# Substitutions in a minibinder against a bacterial peroxiredoxin

The target was a bacterial thioredoxin-dependent peroxiredoxin.

Target sequence: MLKEGDKVPSFCLPGIDEEVNEREICIDEFKGKKVILYFYPKDNTPGCTQEACDFRDNLNLLKEMGYVVIGVSPDSTASHKKFKEKYGLNFILLSDKDKKVAEMFGVYGEKKAYGKVTKGIIRSTFLIDEEGRIIKEWRNVKAKGHVAKVIETLKSLEEKQ

Starting binder sequence: GEHFSPEQYQEIKKRVLSDPDIEEEAAFVVDEVVDEEEPDEAYEVLRIIASQDPEFKAILDEVLNQ

Predicted starting complex, target first:
Amino acid sequence: MLKEGDKVPSFCLPGIDEEVNEREICIDEFKGKKVILYFYPKDNTPGCTQEACDFRDNLNLLKEMGYVVIGVSPDSTASHKKFKEKYGLNFILLSDKDKKVAEMFGVYGEKKAYGKVTKGIIRSTFLIDEEGRIIKEWRNVKAKGHVAKVIETLKSLEEKQ
Amino acid sequence: GEHFSPEQYQEIKKRVLSDPDIEEEAAFVVDEVVDEEEPDEAYEVLRIIASQDPEFKAILDEVLNQ
């Protein structure tokens, strides 16, 4: 799986862009920009909605700092379009139905709980630099408070300049 | 063995996936087992969750009493 310091391999997924247009979106389009790539389990659940709304509420700040925000889940582009419209989400959502991109990042895995083994998306976020290298990762996070921690880290990185 | 009706399973799933007080992992386990497992296997999983989560148990009790 990909780790801090690795270059992200090229991939393309169906998605809904910032203008709510459905198209194929490739990660290489964002070379030259800093990227916040986050993985979440399912559209419209309380945790996933909270995380998406926190990114939405901070998107102007993140853009000023030079970041593009991209969310990834297994949901269809039709679901993503509705999710974006319902909550006014103003960043890119990608549909990883086969979970192949999630597997590449090591964020799709077995969970043992309540006497059952299931597989699911492990809520995680990656900072990707202008050359496509992972410079920071947060794995297996709770939605509440996560975006604020990401922003604290970004501000700390900015202040070291 | 024991299980809920198909309508009860869908009601439970709907309520737990939208309830902010239910642990997210429990809600996603419910989502998986209701759609993918046999009714008696799904029932056993829901009972285990209820034994560990009083708010989840309250949802099951309400659905059973409807």

All structures and effects on binding were computed, so they are plausible estimates rather than measurements.

## 1. E32F

Introduced into the starting binder, E32F sharply reduced predicted affinity. E32, in binder helix 2, had rested against target T118, whereas the mutant could not be placed reliably on the target. That single contact did not explain so large a loss, and the starting design remained the incumbent.

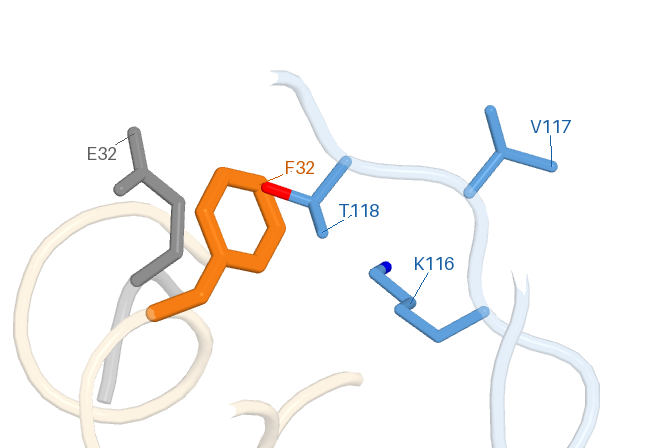
E32F near target K116, V117 and T118, with the old side chain gray, the new one orange and target residues blue. These views use one predicted model apiece and draw its polar contacts as dashes; a bond that most other predictions lack is treated as absent in the text.

## 2. S18Q and E32F

Together, S18Q and E32F were expected to weaken the complex greatly. Binder S18, in helix 1, had only grazed target P46, while binder E32 had met target T118. No dependable binding mode emerged, so the longer polar glutamine did not rescue E32F, and the pair was dropped.

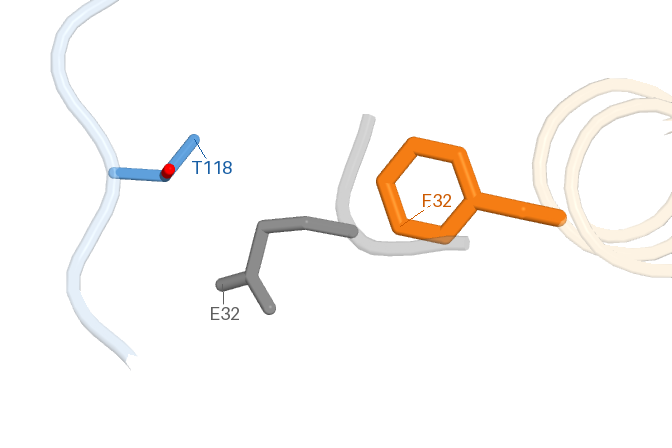
E32F beside target T118, with the mutant overlaid on the earlier design's pose.

## 3. E44R

E44R raised predicted binding relative to the incumbent. E44, in binder helix 3, had made no lasting target contact, but arginine donated a hydrogen bond to the backbone of target G115. Its reach and donor groups probably suited this loop, since glutamate cannot donate to a backbone carbonyl. E44R was carried forward.

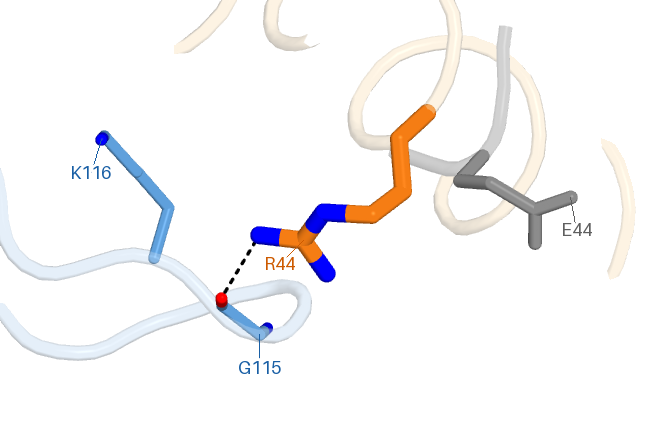
E44R with target G115 and K116.

## 4. Q52Y

With Q52Y in place, the binder was predicted to fall far short of the incumbent. Q52, in binder helix 3, had lain against target Y114, and the mutant had no credible placement. A rigid aromatic ring may have crowded the target tyrosine, which several binder side chains already surrounded.

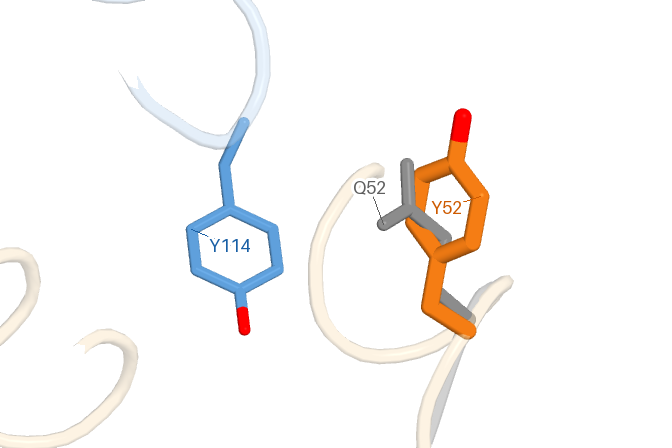
Q52Y beside target Y114, superimposed on the earlier design's pose.

## 5. V45E and Q52R

Combining V45E with Q52R severely compromised modelled affinity. In binder helix 3, V45 had contacted target K116 and Q52 target Y114, but the mutant's position was uncertain. Adding charges to this closely fitted surface may have been costly, although neither substitution could be blamed individually.

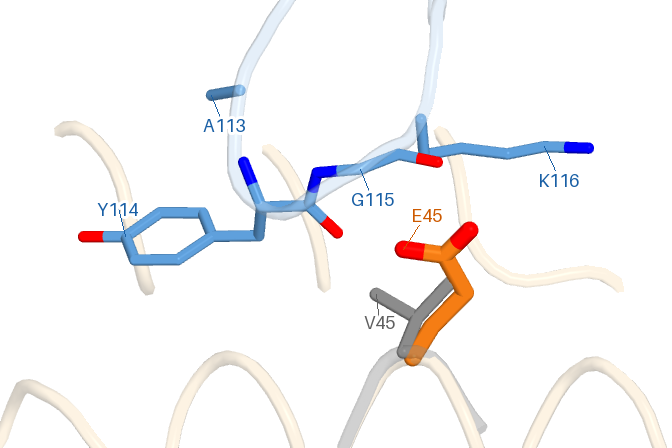
V45E near target A113, Y114, G115 and K116, overlaid on the earlier design's pose.

## 6. E37W

E37W was expected to weaken the complex. E37, in a binder loop, had formed a salt bridge with target K116. Tryptophan touched target K116 and T118 but offered no countercharge. Binder E41 also lost its bridge to that lysine, and binder E25 left target A113. Binder R44 gave up its bond to target G115 and sat near the like-charged lysine. The added nonpolar contact apparently did not repay these losses.

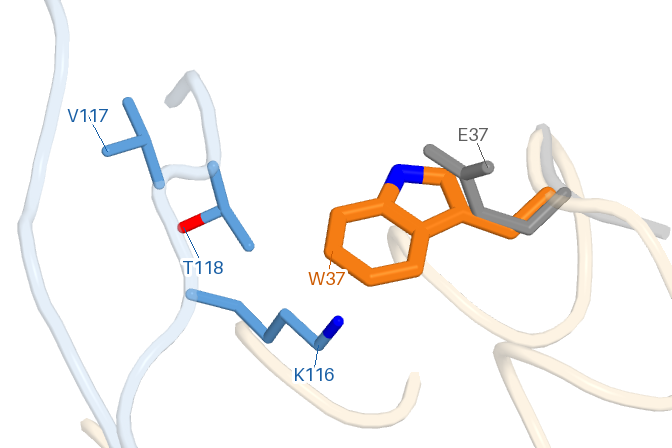
E37W with target K116, V117 and T118.

## 7. E32S

E32S lowered predicted binding far below that of the incumbent. Binder E32 had leaned on target T118, and no trustworthy complex was obtained with serine. This small side chain may have been too short to cover the target strand.

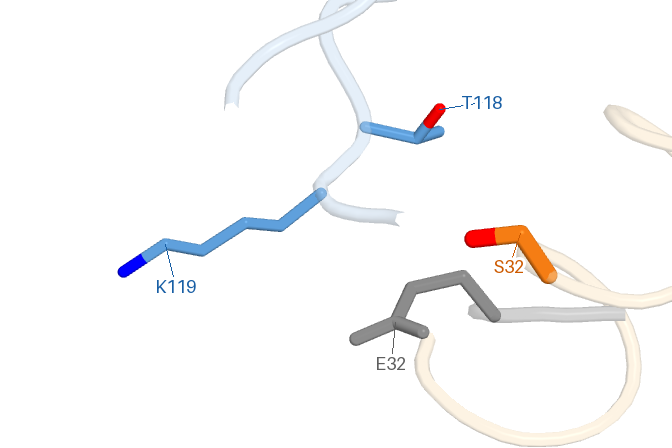
E32S near target T118 and K119.

## 8. F28D and I48Y

Carrying F28D and I48Y, the binder was predicted to underperform the incumbent badly. Binder F28, in helix 2, had covered target P41 and T45, and binder I48, in helix 3, had adjoined target Y114. The mutant lacked a reliable binding mode. Trading a nonpolar ring for a charge, or adding bulk beside the target tyrosine, could each have contributed.

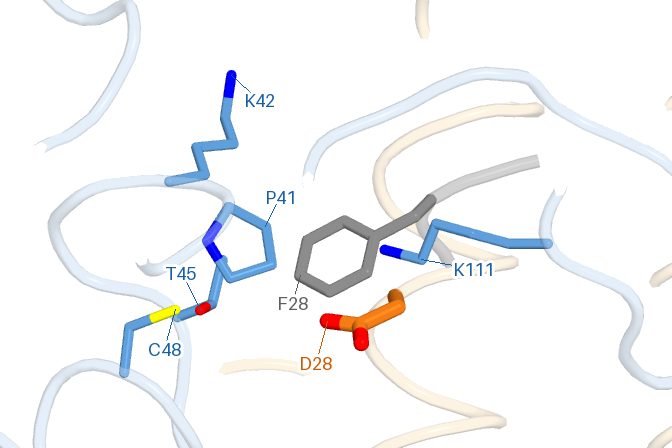
F28D with target P41, K42, T45, C48 and K111.

## 9. F28A and I48E

Introduced together, F28A and I48E gave a much poorer computed affinity. The same contacts with target P41, T45 and Y114 were at stake, and the placement was again doubtful. Both mutants at this pair of binder positions removed the ring at 28 and added a polar group at 48, suggesting a need for well-fitted hydrophobic residues at one or both.

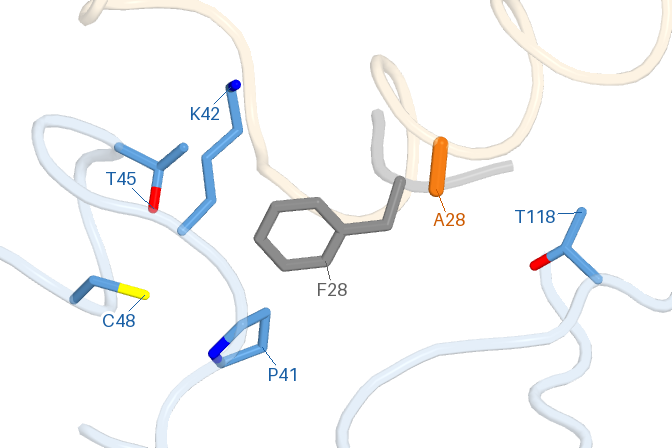
F28A with target P41, K42, T45, C48 and T118.

## 10. E41N

E41N was expected to destabilize the complex markedly. E41, in binder helix 3, had formed a salt bridge with target K116, and the mutant had no well-defined bound position. Asparagine is shorter and neutral, so lost reach, lost charge or both may have been responsible.

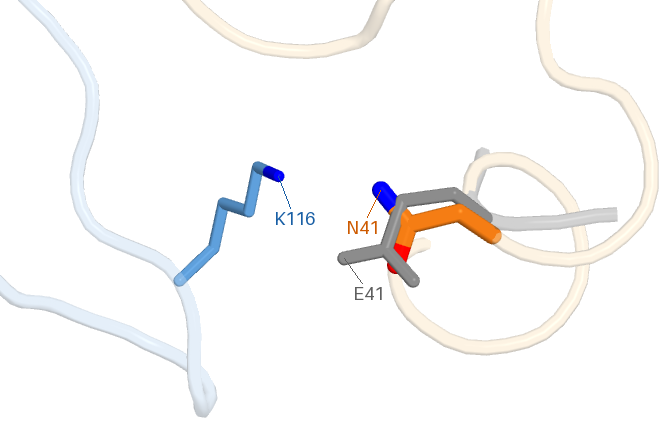
E41N beside target K116, superimposed on the earlier design's pose.

## 11. V33K and V45A

V33K with V45A sent predicted binding steeply down. These valines, in binder helices 2 and 3, had both pressed against target K116, but the mutant could not be positioned with confidence. The new lysine may have repelled the target's, while alanine offered less nonpolar surface.

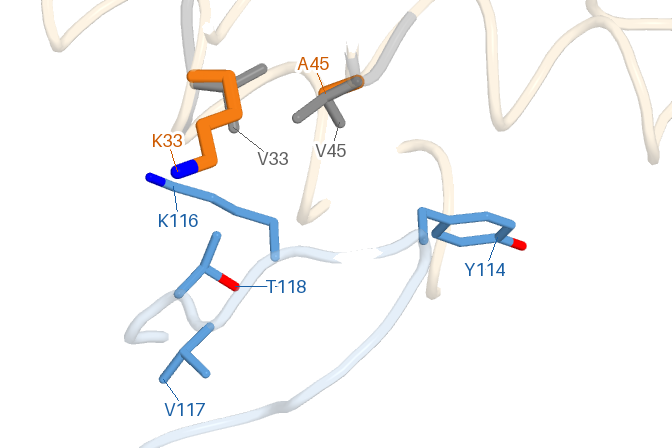
V33K and V45A near target Y114, K116, V117 and T118, overlaid on the earlier design's pose.

## 12. E41D

With E41D, the binder was predicted to trail the incumbent by a wide margin. Aspartate kept the charge that had paired with target K116, yet no convincing complex formed. Taken with E41N, this suggested that the salt bridge needed the full length of glutamate.

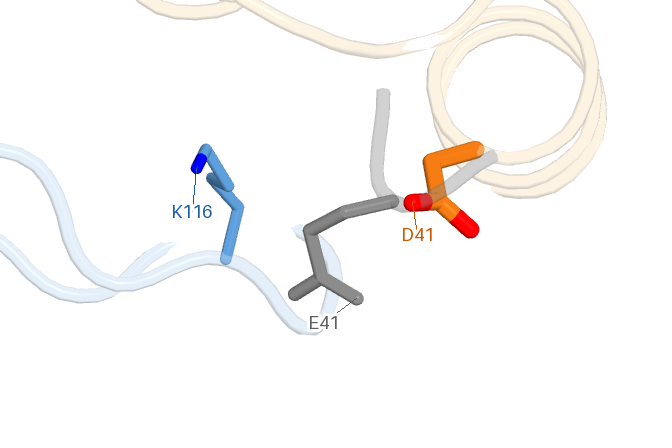
E41D beside target K116.

## 13. L17F and Q52V

L17F and Q52V jointly reduced modelled affinity. F17, in binder helix 1, still touched target K42 and T45, and binder V52 still met target Y114. However, target K116 lost its salt bridge with binder E41 and its contact with binder V45. Either substitution might have shifted helix 3, and neither was retained.

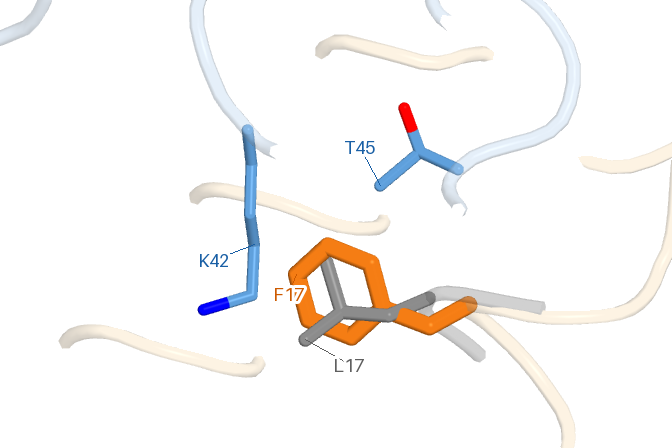
L17F with target K42 and T45.

## 14. S18F

S18F was expected to strengthen the complex. Where the binder's serine had merely brushed target P46, phenylalanine lay against target N44 and T45. The broad ring probably gave helix 1 more surface against this target loop. The mutant, carrying S18F and E44R, became the incumbent.

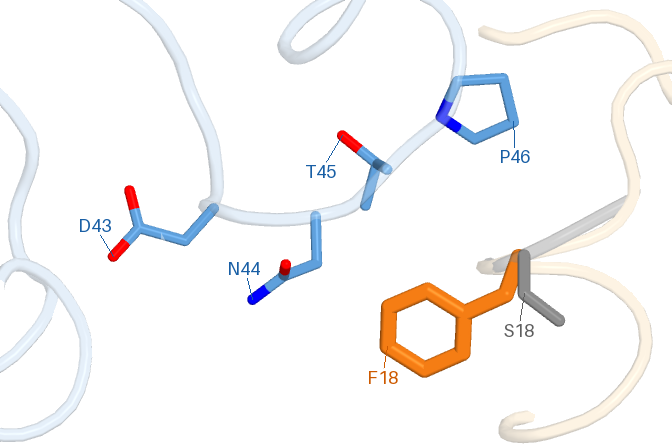
S18F with target D43, N44, T45 and P46.

## 15. V45A

V45A alone left predicted binding far below that of the new incumbent. Alanine still reached target K116, but binder V29 lost contact with target Y114, and binder R44 lost its hydrogen bond to target G115. Valine's branched bulk may have held the neighboring contacts in register.

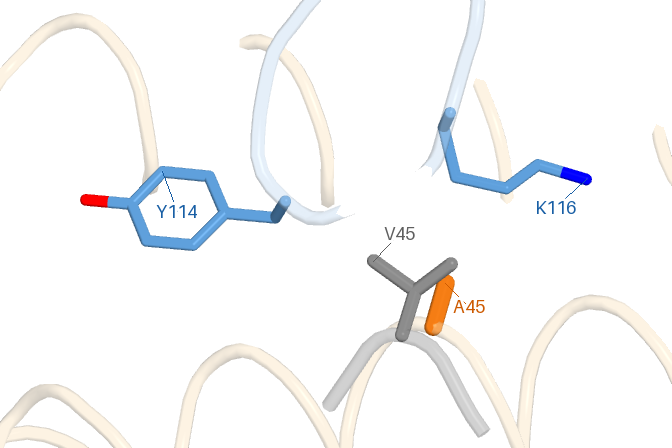
V45A with target Y114 and K116.

## 16. V29W and I48V

With V29W and I48V in place, the binder was predicted to fare much worse than the incumbent. V29, in binder helix 2, had contacted target Y114 and K116, and tryptophan added target K111, K112, A113 and T118. Binder V48 stayed on target Y114.

Nearby, binder F28 left target P41 for target K111 and T118, while binder E25 and A26 lost target A113 and Y114, respectively. Binder R44 gained a hydrogen bond to the backbone of target Y114. The new contacts seemed to come at the expense of the original fit, perhaps through tryptophan's bulk, although its effect was not isolated.

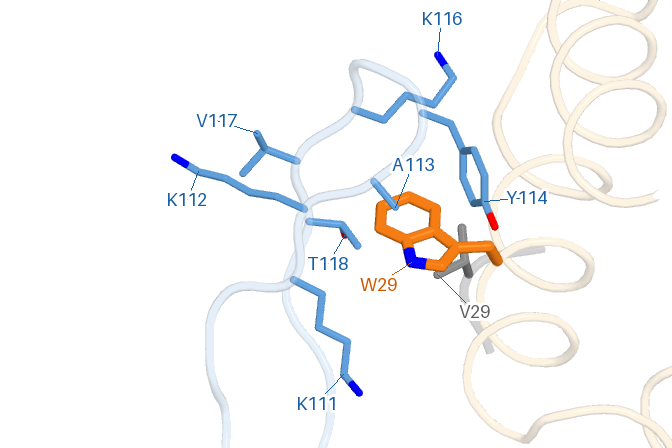
V29W among target K111, K112, A113, Y114, K116, V117 and T118.

## 17. I49L

Introduced into the binder, I49L greatly compromised computed affinity. Both isomers touched target Y114 from binder helix 3, and the only contact lost was between binder E25 and target A113. Side-chain branching may have mattered, but the contacts did not account for the size of the drop.

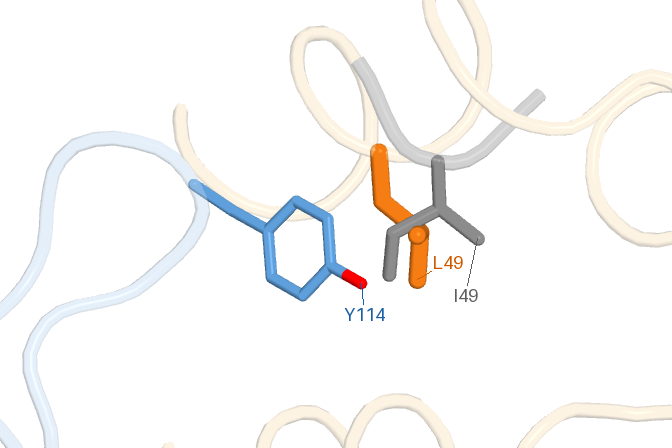
I49L beside target Y114.

## 18. D19N and E25F

D19N with E25F was expected to weaken the complex severely. D19, in a binder loop, had skimmed target P46, and E25, in binder helix 2, had rested on target A113. No reliable placement was found. Phenylalanine may have fitted poorly against the target strand, but this mutant did not separate the two substitutions.

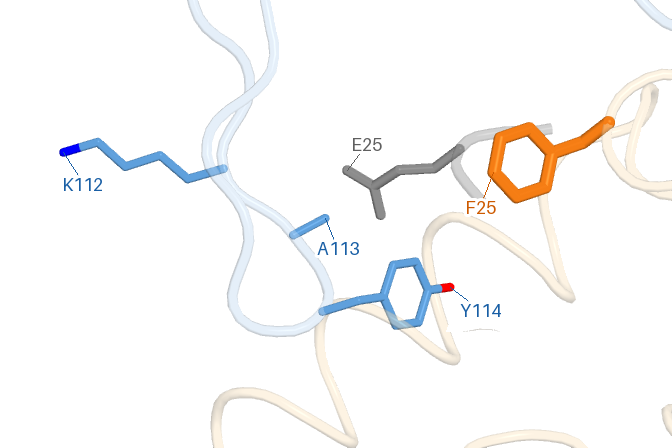
E25F near target K112, A113 and Y114, superimposed on the earlier design's pose.

## 19. D19N and E32F

D19N with E32F lifted predicted binding above that of the incumbent, and both were kept. Binder N19 still only grazed target P46. Binder F32 retained the contact with target T118 and extended to target K119, while binder V29 also gained target T118. The ring plausibly covered nonpolar parts of this strand. However, E32F had fared very poorly in mutants 1 and 2, so any benefit apparently depended on D19N, S18F, E44R or some combination of them.

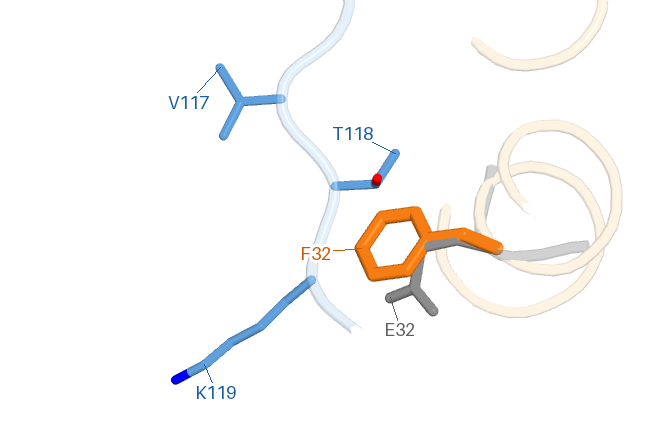
E32F with target V117, T118 and K119.

## Final design and target preferences

The best design was mutant 19, which carried S18F, D19N, E32F and E44R. It had a confidently modelled interface and was predicted to bind far better than the starting design.

Final binder sequence: GEHFSPEQYQEIKKRVLFNPDIEEEAAFVVDFVVDEEEPDEAYRVLRIIASQDPEFKAILDEVLNQ

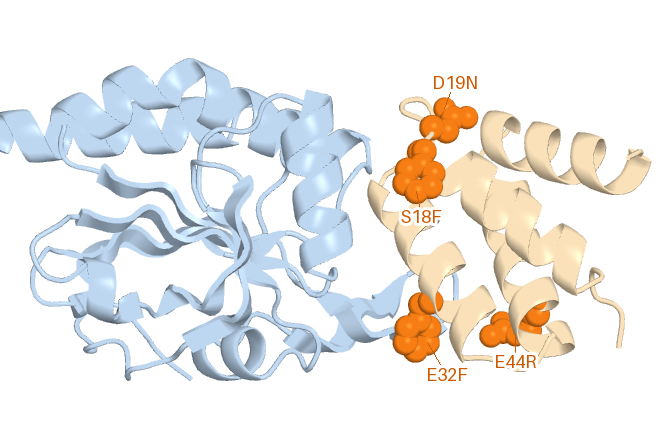
The final complex, with the target pale blue, the binder pale orange and side chains that differ from the start as orange spheres.

The predictions favored a close fit around target Y114 and K116. The tyrosine was best served by compact A26 and V29, branched I48 and I49, and Q52 on the binder. The lysine called for binder valines at 33 and 45 and full-length glutamates at 37 and 41. Between the two, the backbone of target G115 accepted a hydrogen bond from a long donor, binder R44.

Aromatic binder residues were favored at 18 and 28, against the target loop from P41 to T45. Binder F32, against target T118 and K119, was favored only alongside the other retained substitutions. Binder E24 and D31 formed salt bridges with target R123 and K42, respectively, but were never varied.

The predictions argued against removing or shortening the acids around target K116, shrinking binder positions 32 or 45, and enlarging or reshaping the side chains around target Y114. Replacing binder E25 or F28 was also disfavored, although that evidence came only from double mutants.